Interviewer: The target is a DUF4115 domain-containing protein from Chromobacterium: MDIGEGSAQILVKRDAGMVGSACDTRIYVNGKLRALLGAGEVVRLRSNPGSVVIGAEPNGAFCGGNLKEVAGVAGAEQEARFRVLIDQSASMSVVQTATD

The starting antibody Fv, numbered sequentially along each chain, is: VH: QITLKESGPTLVKPTQTLTLTCSFSGFSLSTYGAGVGWIRQPPGKALEWLALINHNGGPLHTTSLKTRLTISKDTSKNQVVLTMTNMDPVDTATYYCARDSSGLYDSDGDRAIWGQGTTVTVSS VL: ELVLTQPPSVSAAPGQKVTISCSGSSSKIGDNKFSWYQQLPGTAPKLLIYDNNKRESGIPDRFSGSKSGTSATLGITGLQTGDEADYYCGTFDNGQQQMVFGGGTELTVL

The two are predicted to dock like this:
């Protein structure tokens, strides 16, 4: 895991669930791979303040999905929070949230 | 250099349990996100994906064989073990293990690398 | 259950081009990415194309891949006799939560 650099703090949480549980999710910050998240896991990352793109993608040659990205804002004073959601059809999405 | 090699019996009788071992080098399942899967191919037929296990554990099995398959790992030995119960002549196939992910953040870490395969015949 | 349908065989002369189709039976493929494998006679499968259209290291640029909806296509130009092999597509089935391979296509270079 490479937490990155900069004064902004970013939290990424992957929702818990059994769907896709054997496959980790790759977390990208501005196109750079920073972490792997299993179901229900959380990571704290760094970036420069301002606009940020958070990407999520299944890890592994035999795992499904494609890269999903969300644009967000990372401030120096307030932690920016993102969630990776996996629905019952194993469709993945990533969103910025106000809480968590 | 990454290599994987399958080992186990080449002949089993119907109803017996098959145990296959994948021994690999050039990566480790202790690495965050690393994983190994199993695929089989009956003679003259298509590939059939069977199972996957990664560093974080929770295995994934093909639905049609879920009750017959168990996959486990021995990280210290760089081995993954596939167990298949109640073997039947239709299970005769070449069994391959393959790297699913090395867990490294390198661009090539997720591309499958296959073992040479081991042929298992199920016959009386 | 997702089924990936490939033509059982294709053929062309050396130097020509072929395409091999891979048709998915279900929208459950979604955004899942296709891969392509080459299996030379008597050998293990080898990855050719991943992420729909990216070539594995060491694969010449005369091999190409694409995805359209729930279908994928492998293209091979400048055919060589060494390209004679079985070719398999693969993608993930979101409904069954498992990897699925196509039935395979036997390429003959005449």
């Amino acid at each position: 895991m490479d937490i990155g650099e900069g004064s902004a703090q970013i939290l990424v949480k992957r929702d818990a669930g059994m769907v896709g549980s054997a496959c980790d999710t790759r977390i990208y910050v501005n196109g750079k791979l920073r972490a792997l998240l299993g179901a229900g896991e959380v990571v704290r990352l760094r970036s420069n303040p301002g606009s940020v793109v958070i990407g999520a993608e299944p890890n592994g040659a035999f795992c499904g999905g494609n890269l999903k990205e969300v644009a967000g804002v990372a401030g120096a004073e307030q932690e920016a929070r993102f969630r990776v959601l996996i629905d019952q059809s194993a469709s993945m999405s990533v969103v910025q949230t106000a809480t968590d | 250099q990454i290599t994987l090699k399958e080992s186990g019996p080449t002949l089993v009788k119907p109803t017996q349990t098959l145990t296959l071992t994948c021994s690999f080098s050039g990566f480790s399942l202790s690495t965050y996100g690393a994983g190994v899967g199993w695929i089989r191919q009956p003679p003259g037929k298509a590939l059939e994906w069977l199972a996957l296990i990664n560093h974080n554990g929770g295995p994934l099995h093909t639905t049609s064989l879920k009750t017959r398959l168990t996959i486990s790992k021995d990280t210290s030995k760089n081995q993954v073990v596939l167990t298949m119960t109640n073997m039947d002549p239709v299970d005769t196939a070449t069994y391959y293990c393959a790297r699913d992910s090395s867990g490294l953040y390198d661009s090539d870490g997720d591309r499958a690398i296959w073992g040479q395969g081991t042929t298992v015949t199920v016959s009386s | 259950e997702l089924v990936l349908t490939q033509p059982p065989s294709v053929s062309a002369a050396p130097g020509q081009k072929v395409t091999i189709s891979c048709s998915g039976s279900s929208s459950k493929i979604g955004d899942n990415k296709f891969s392509w494998y080459q299996q030379l006679p008597g050998t293990a499968p080898k990855l050719l194309i991943y992420d729909n259209n990216k070539r594995e290291s060491g694969i010449p640029d005369r091999f190409s891949g694409s995805k359209s909806g729930t279908s994928a296509t492998l293209g091979i130009t400048g055919l060589q006799t060494g390209d004679e092999a079985d070719y398999y597509c693969g993608t993930f089935d979101n409904g069954q939560q498992q990897m699925v391979f196509g039935g395979g296509t036997e390429l003959t270079v005449l």

Designer: All structures and binding effects discussed here are computed predictions rather than measurements.

Interviewer: What do light D31N and N32S do together?

Designer: Predicted binding is reduced, so the starting design remains the incumbent. Light Asp31 forms a salt bridge with target Lys68, while light Asn32 touches target Gly64 and hydrogen-bonds to the Gly65 backbone. Losing charge and reach may matter, but the mutant cannot be placed reliably.

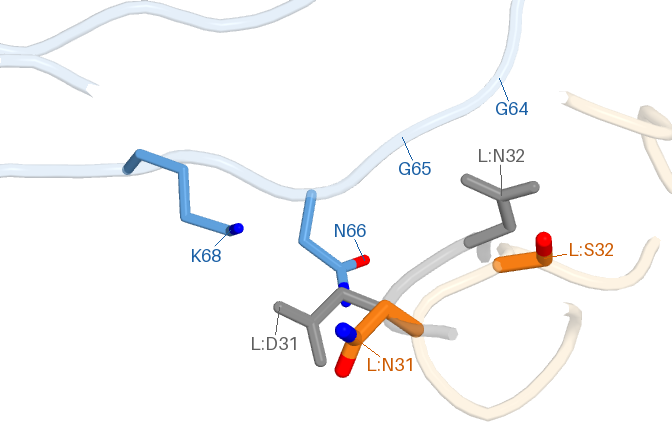
Light D31N and N32S near target Gly64, Gly65 and Lys68, with old side chains gray, new ones orange and target residues blue. Here and below, any dashes link polar atoms that lie close in one sampled model; the discussion ignores those that don't recur across predictions.

Interviewer: And heavy Y32T with D100E?

Designer: Predicted binding is far weaker. Heavy Tyr32 hydrogen-bonds to target Glu41 and the Leu36 backbone, and heavy Asp100 to the backbone of target Ala61 and Phe62. Glutamate may be too long for that arrangement, though the new contacts are uncertain.

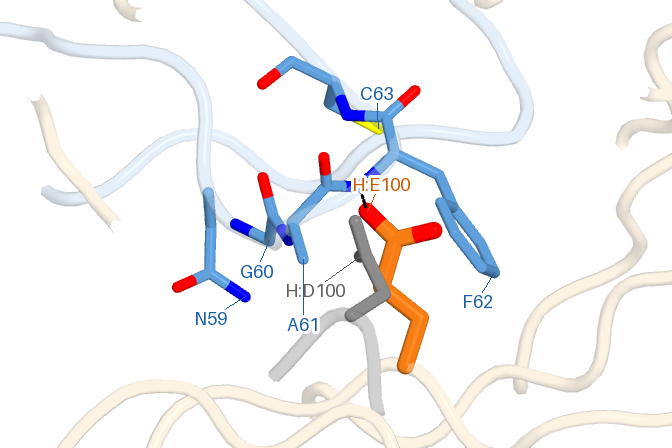
Heavy D100E beside target Gly60, Ala61 and Phe62.

Interviewer: How about heavy D100S with S101I?

Designer: The predicted effect is strongly negative, with no dependable pose. Serine may not reproduce the bonds of heavy Asp100, and isoleucine lacks the hydroxyl that heavy Ser101 offers target Asn59. Either could be responsible.

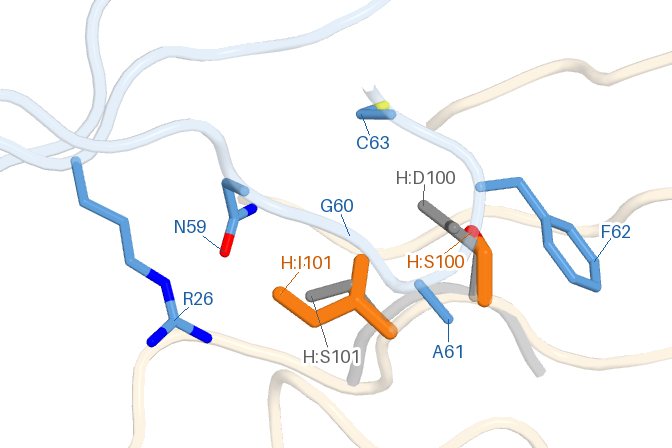
Heavy D100S and S101I near target Asn59, Ala61 and Phe62.

Interviewer: What if heavy Y32T accompanies light N94G?

Designer: Predicted binding is essentially unchanged, and the incumbent stays. Threonine loses the tyrosine's hydrogen bonds but still rests against target Leu36, now joined by heavy Leu104. Light position 94 only grazes the target either way. This tolerance suggests that heavy D100E caused the earlier loss.

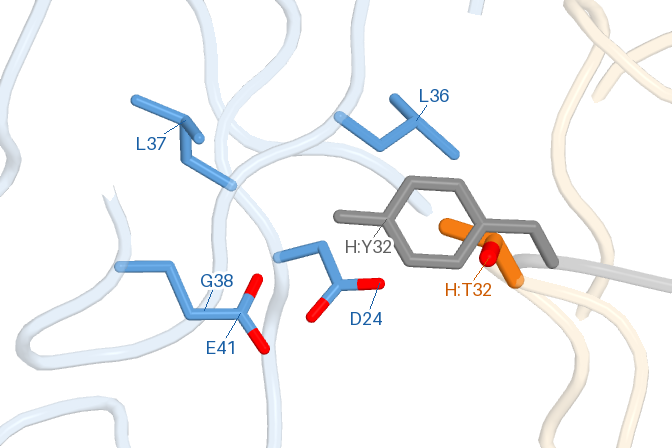
Heavy Y32T beside target Leu36 and Glu41.

Interviewer: What happens with heavy N54Y and D100W?

Designer: They are predicted to destabilize the complex greatly. Heavy Asn54 hydrogen-bonds to the backbone of target Ala22, so both replacements exchange compact backbone-binding groups for large rings. Crowding is plausible, but the mutant's placement is unresolved.

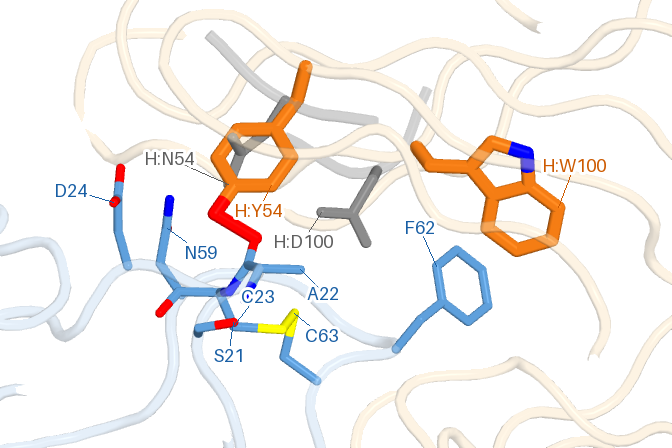
Heavy N54Y and D100W near target Ala22 and Phe62.

Interviewer: And heavy S102Q alone?

Designer: The predicted effect is neutral, so it is not kept. Heavy Ser102 has no stable contact, whereas the glutamine's backbone bonds to target Arg26 and Asn59. Heavy Asp110 loses its salt bridge to that arginine, perhaps cancelling the gain.

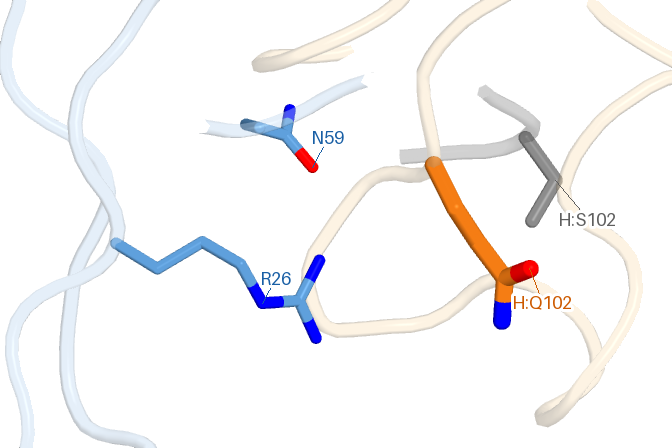
Heavy S102Q with target Arg26 and Asn59.

Interviewer: What about heavy Y32T with light N94K?

Designer: Predicted binding is about the same, and neither carries forward. Threonine again touches target Leu36, and lysine merely brushes target Ala90. Light Asp31 and Asn32 lose contacts while heavy Gly58 and Leu104 gain some, possibly an even trade.

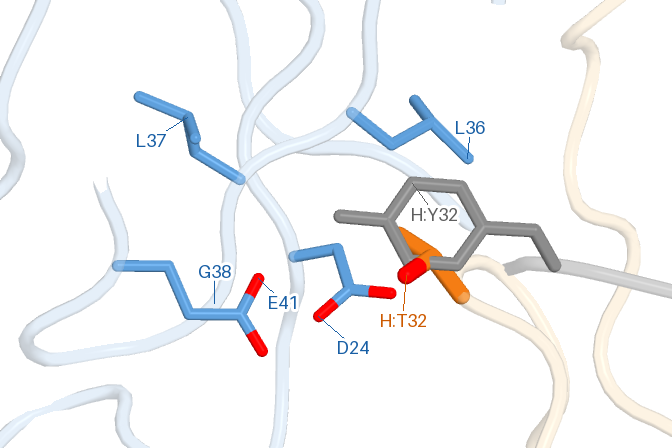
Heavy Y32T near target Leu36, Gly38 and Glu41.

Interviewer: And heavy Y32W with light N94Y?

Designer: This mutant is predicted to bind far more weakly. Tryptophan may not fit where heavy Tyr32 meets target Leu36 and Glu41, or the new tyrosine may crowd target Ser89 and Ala90. Without a trustworthy pose, both remain guesses.

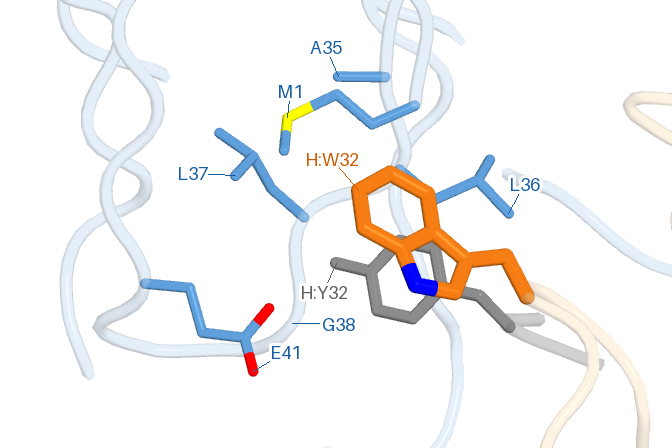
Heavy Y32W beside target Leu36 and Glu41.

Interviewer: How do heavy A98Q and D100F fare?

Designer: Predicted binding is sharply reduced. Heavy Ala98 and Asp100 both sit against target Phe62. The new contacts are uncertain, but larger side chains could fill the space that ring needs, and phenylalanine cannot supply aspartate's side-chain hydrogen bonds.

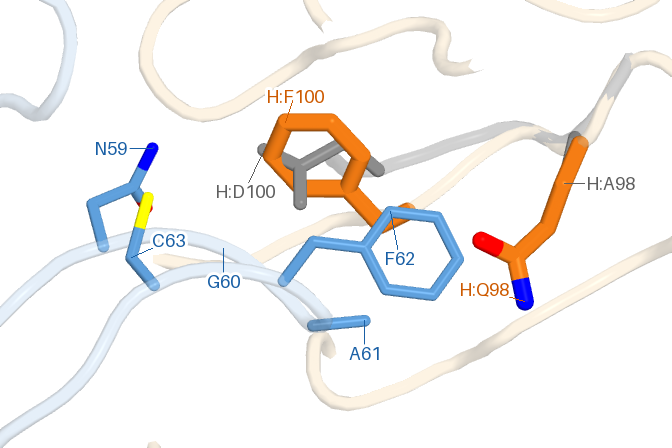
Heavy A98Q and D100F laid onto the incumbent's pose, near target Ala61 and Phe62.

Interviewer: What about heavy A112N with light N32S?

Designer: Predicted binding is roughly unchanged, leaving the incumbent in place. Heavy position 112 loosens against target Phe62, and serine loses the bond to target Gly65, but new contacts elsewhere may compensate. This points tentatively to light D31N as the first mutant's problem.

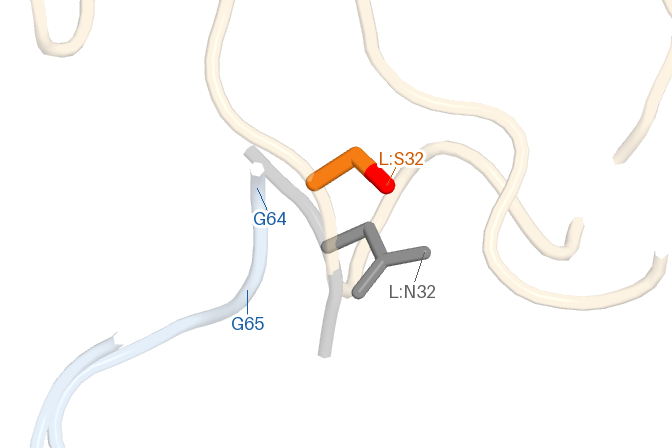
Light N32S beside target Gly64 and Gly65.

Interviewer: What does light F92V do?

Designer: Predicted binding is improved, and this mutant becomes the incumbent. Valine lies against target Cys63 and Gly64 just as phenylalanine does, so the contacts do not explain the gain. A smaller hydrophobic group may simply fit this loop more easily.

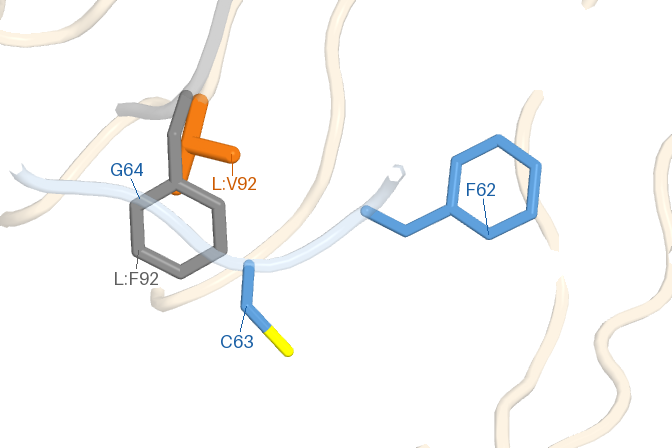
Light F92V beside target Phe62, Cys63 and Gly64.

Interviewer: And adding heavy N56K with P59K?

Designer: The pair is predicted to stabilize the complex, and both join the incumbent. Heavy Asn56 hardly reaches target Asp24, whereas the longer, positive lysine forms salt bridges with target Asp24 and Glu41. Heavy Lys59 makes backbone hydrogen bonds with target Gly20 and Ala22, where proline, lacking an amide hydrogen, has no lasting contact. Heavy Tyr32 and Ser101 each lose a hydrogen bond. Either replacement could drive the gain.

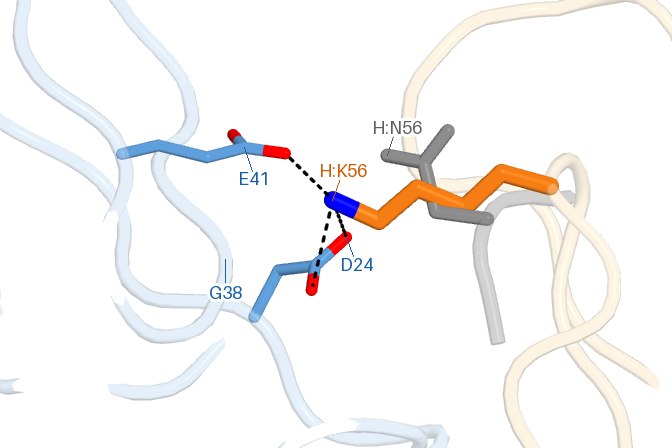
Heavy N56K with target Asp24 and Glu41.

Interviewer: What if heavy K59T follows?

Designer: Predicted binding is effectively unchanged, so lysine stays. Threonine makes the same bonds to target Gly20 and Ala22, suggesting that the backbone matters more here than the charge.

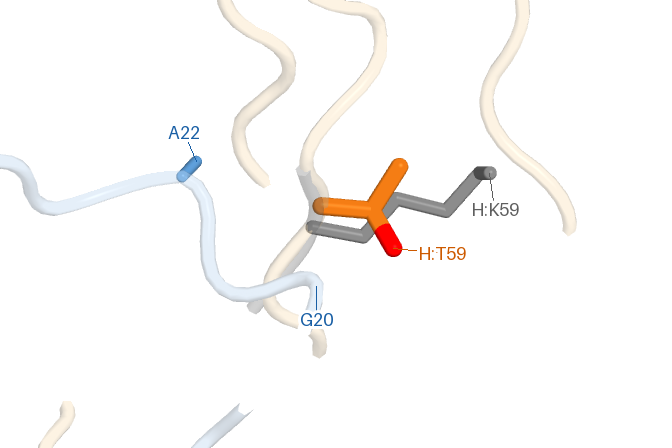
Heavy K59T beside target Gly20 and Ala22.

Interviewer: How about heavy D110I with light Q97F?

Designer: Predicted binding is much weaker. Isoleucine still touches target Arg26 and Gly60 but loses aspartate's salt bridge and hydrogen bond to them. Light position 97 keeps target Ala90 and trades target Met18 for Val19. The lost polar bonds are a likely cause, though neither replacement is isolated.

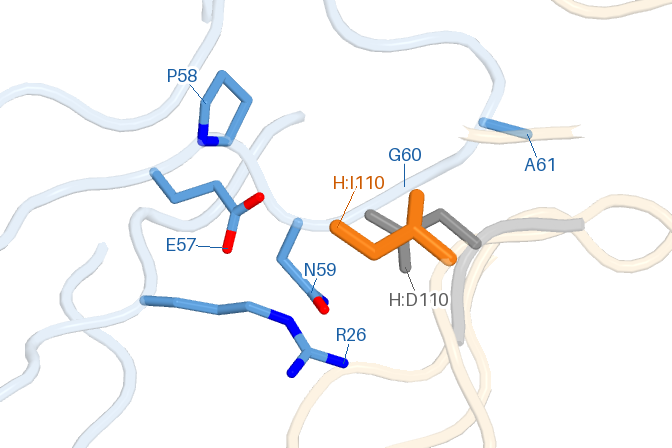
Heavy D110I near target Arg26, Glu57 and Gly60.

Interviewer: And heavy N54L with light D31N?

Designer: The predicted effect is strongly negative, and no reliable pose emerges. In the incumbent, heavy Asn54 hydrogen-bonds to target Ala22 and Asp24, which leucine's side chain cannot do. Light Asn31 also lacks the charge that pairs with target Lys68, so both may contribute.

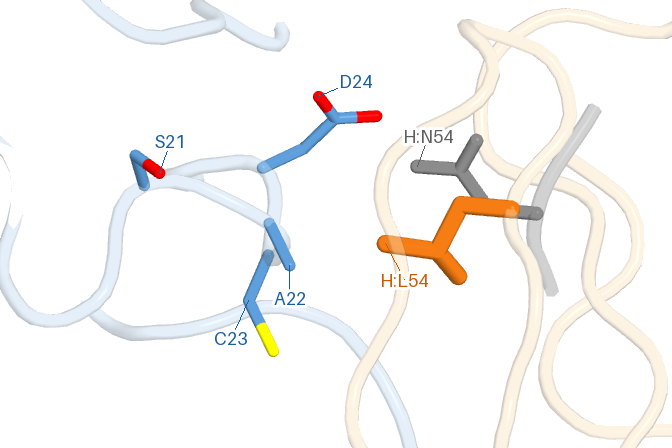
Heavy N54L beside target Ala22 and Asp24.

Interviewer: What does heavy Y105V change?

Designer: Predicted binding stays about level, and the incumbent stands. Tyrosine leans on target Leu33, while valine makes no consistent contact, so that packing appears dispensable.

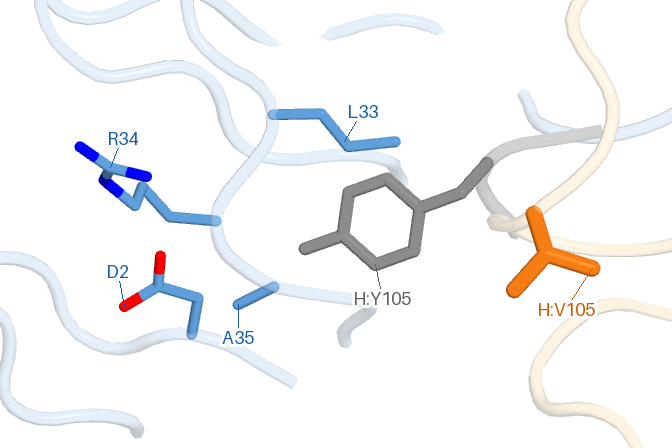
Heavy Y105V near target Leu33 and Arg34.

Interviewer: And heavy G33H with D110I?

Designer: The mutant is predicted to bind more weakly. Histidine exchanges glycine's backbone bond to target Asn59 for a bond to target Asp24 and packing against target Leu36 and Leu37. Heavy Asn54 and Lys56 lose their bonds to that aspartate, suggesting competition. Heavy Ile110 also lets go of the target, so the cause remains ambiguous.

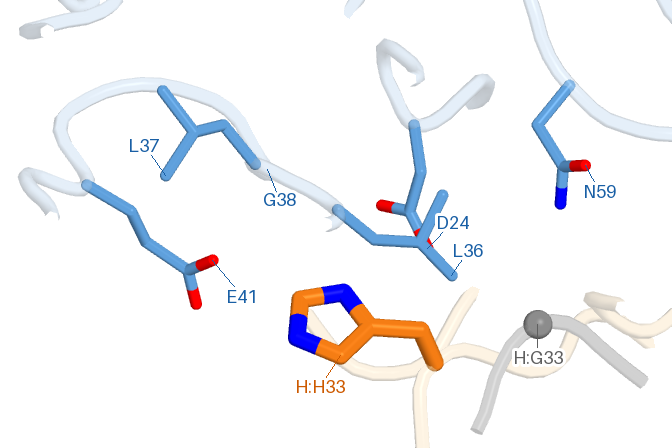
Heavy G33H near target Asp24, Leu36, Leu37 and Asn59.

Interviewer: Which design is best overall?

Designer: The one carrying light F92V with heavy N56K and P59K. It is predicted to bind far more tightly than the start, with moderate confidence in its modelled interface: VH: QITLKESGPTLVKPTQTLTLTCSFSGFSLSTYGAGVGWIRQPPGKALEWLALINHKGGKLHTTSLKTRLTISKDTSKNQVVLTMTNMDPVDTATYYCARDSSGLYDSDGDRAIWGQGTTVTVSS VL: ELVLTQPPSVSAAPGQKVTISCSGSSSKIGDNKFSWYQQLPGTAPKLLIYDNNKRESGIPDRFSGSKSGTSATLGITGLQTGDEADYYCGTVDNGQQQMVFGGGTELTVL

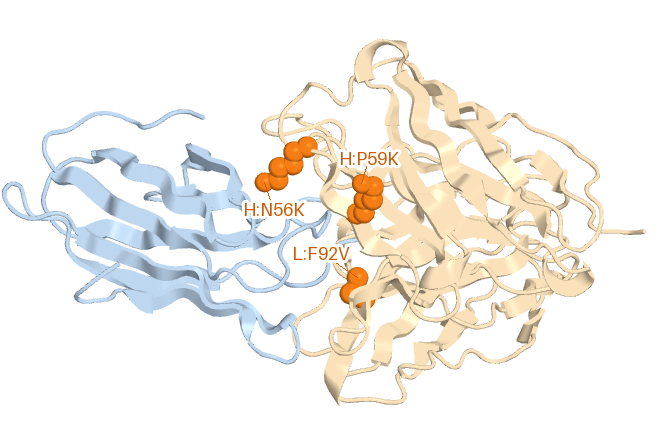
The whole final complex, with the target pale blue, the binder pale orange and side chains that differ from the start as orange spheres.

Interviewer: What does this target want from a binder?

Designer: The predictions favor a nonpolar pocket for target Phe62, lined by heavy Ile39, Trp49, Leu52, Ala98 and Ala112 and light Met99, with a compact valine nearby at light 92. Aspartates suit heavy 100 and 110, where they bond to that target loop's backbone and, from 110, to target Arg26.

Around this core, they favor complementary charges: heavy Lys56 for target Asp24 and Glu41, light Asp31 for target Lys68, and light Lys33 for target Glu57. Heavy 54 appears to want a small polar side chain, and heavy 59 a backbone free to hydrogen-bond. Heavy 102 and 105 tolerate some change.

The predictions argue against replacing heavy Asp100, making heavy 54 or 110 hydrophobic, or adding bulk at heavy 32, 33 or 98, although each of those warnings rests on paired replacements.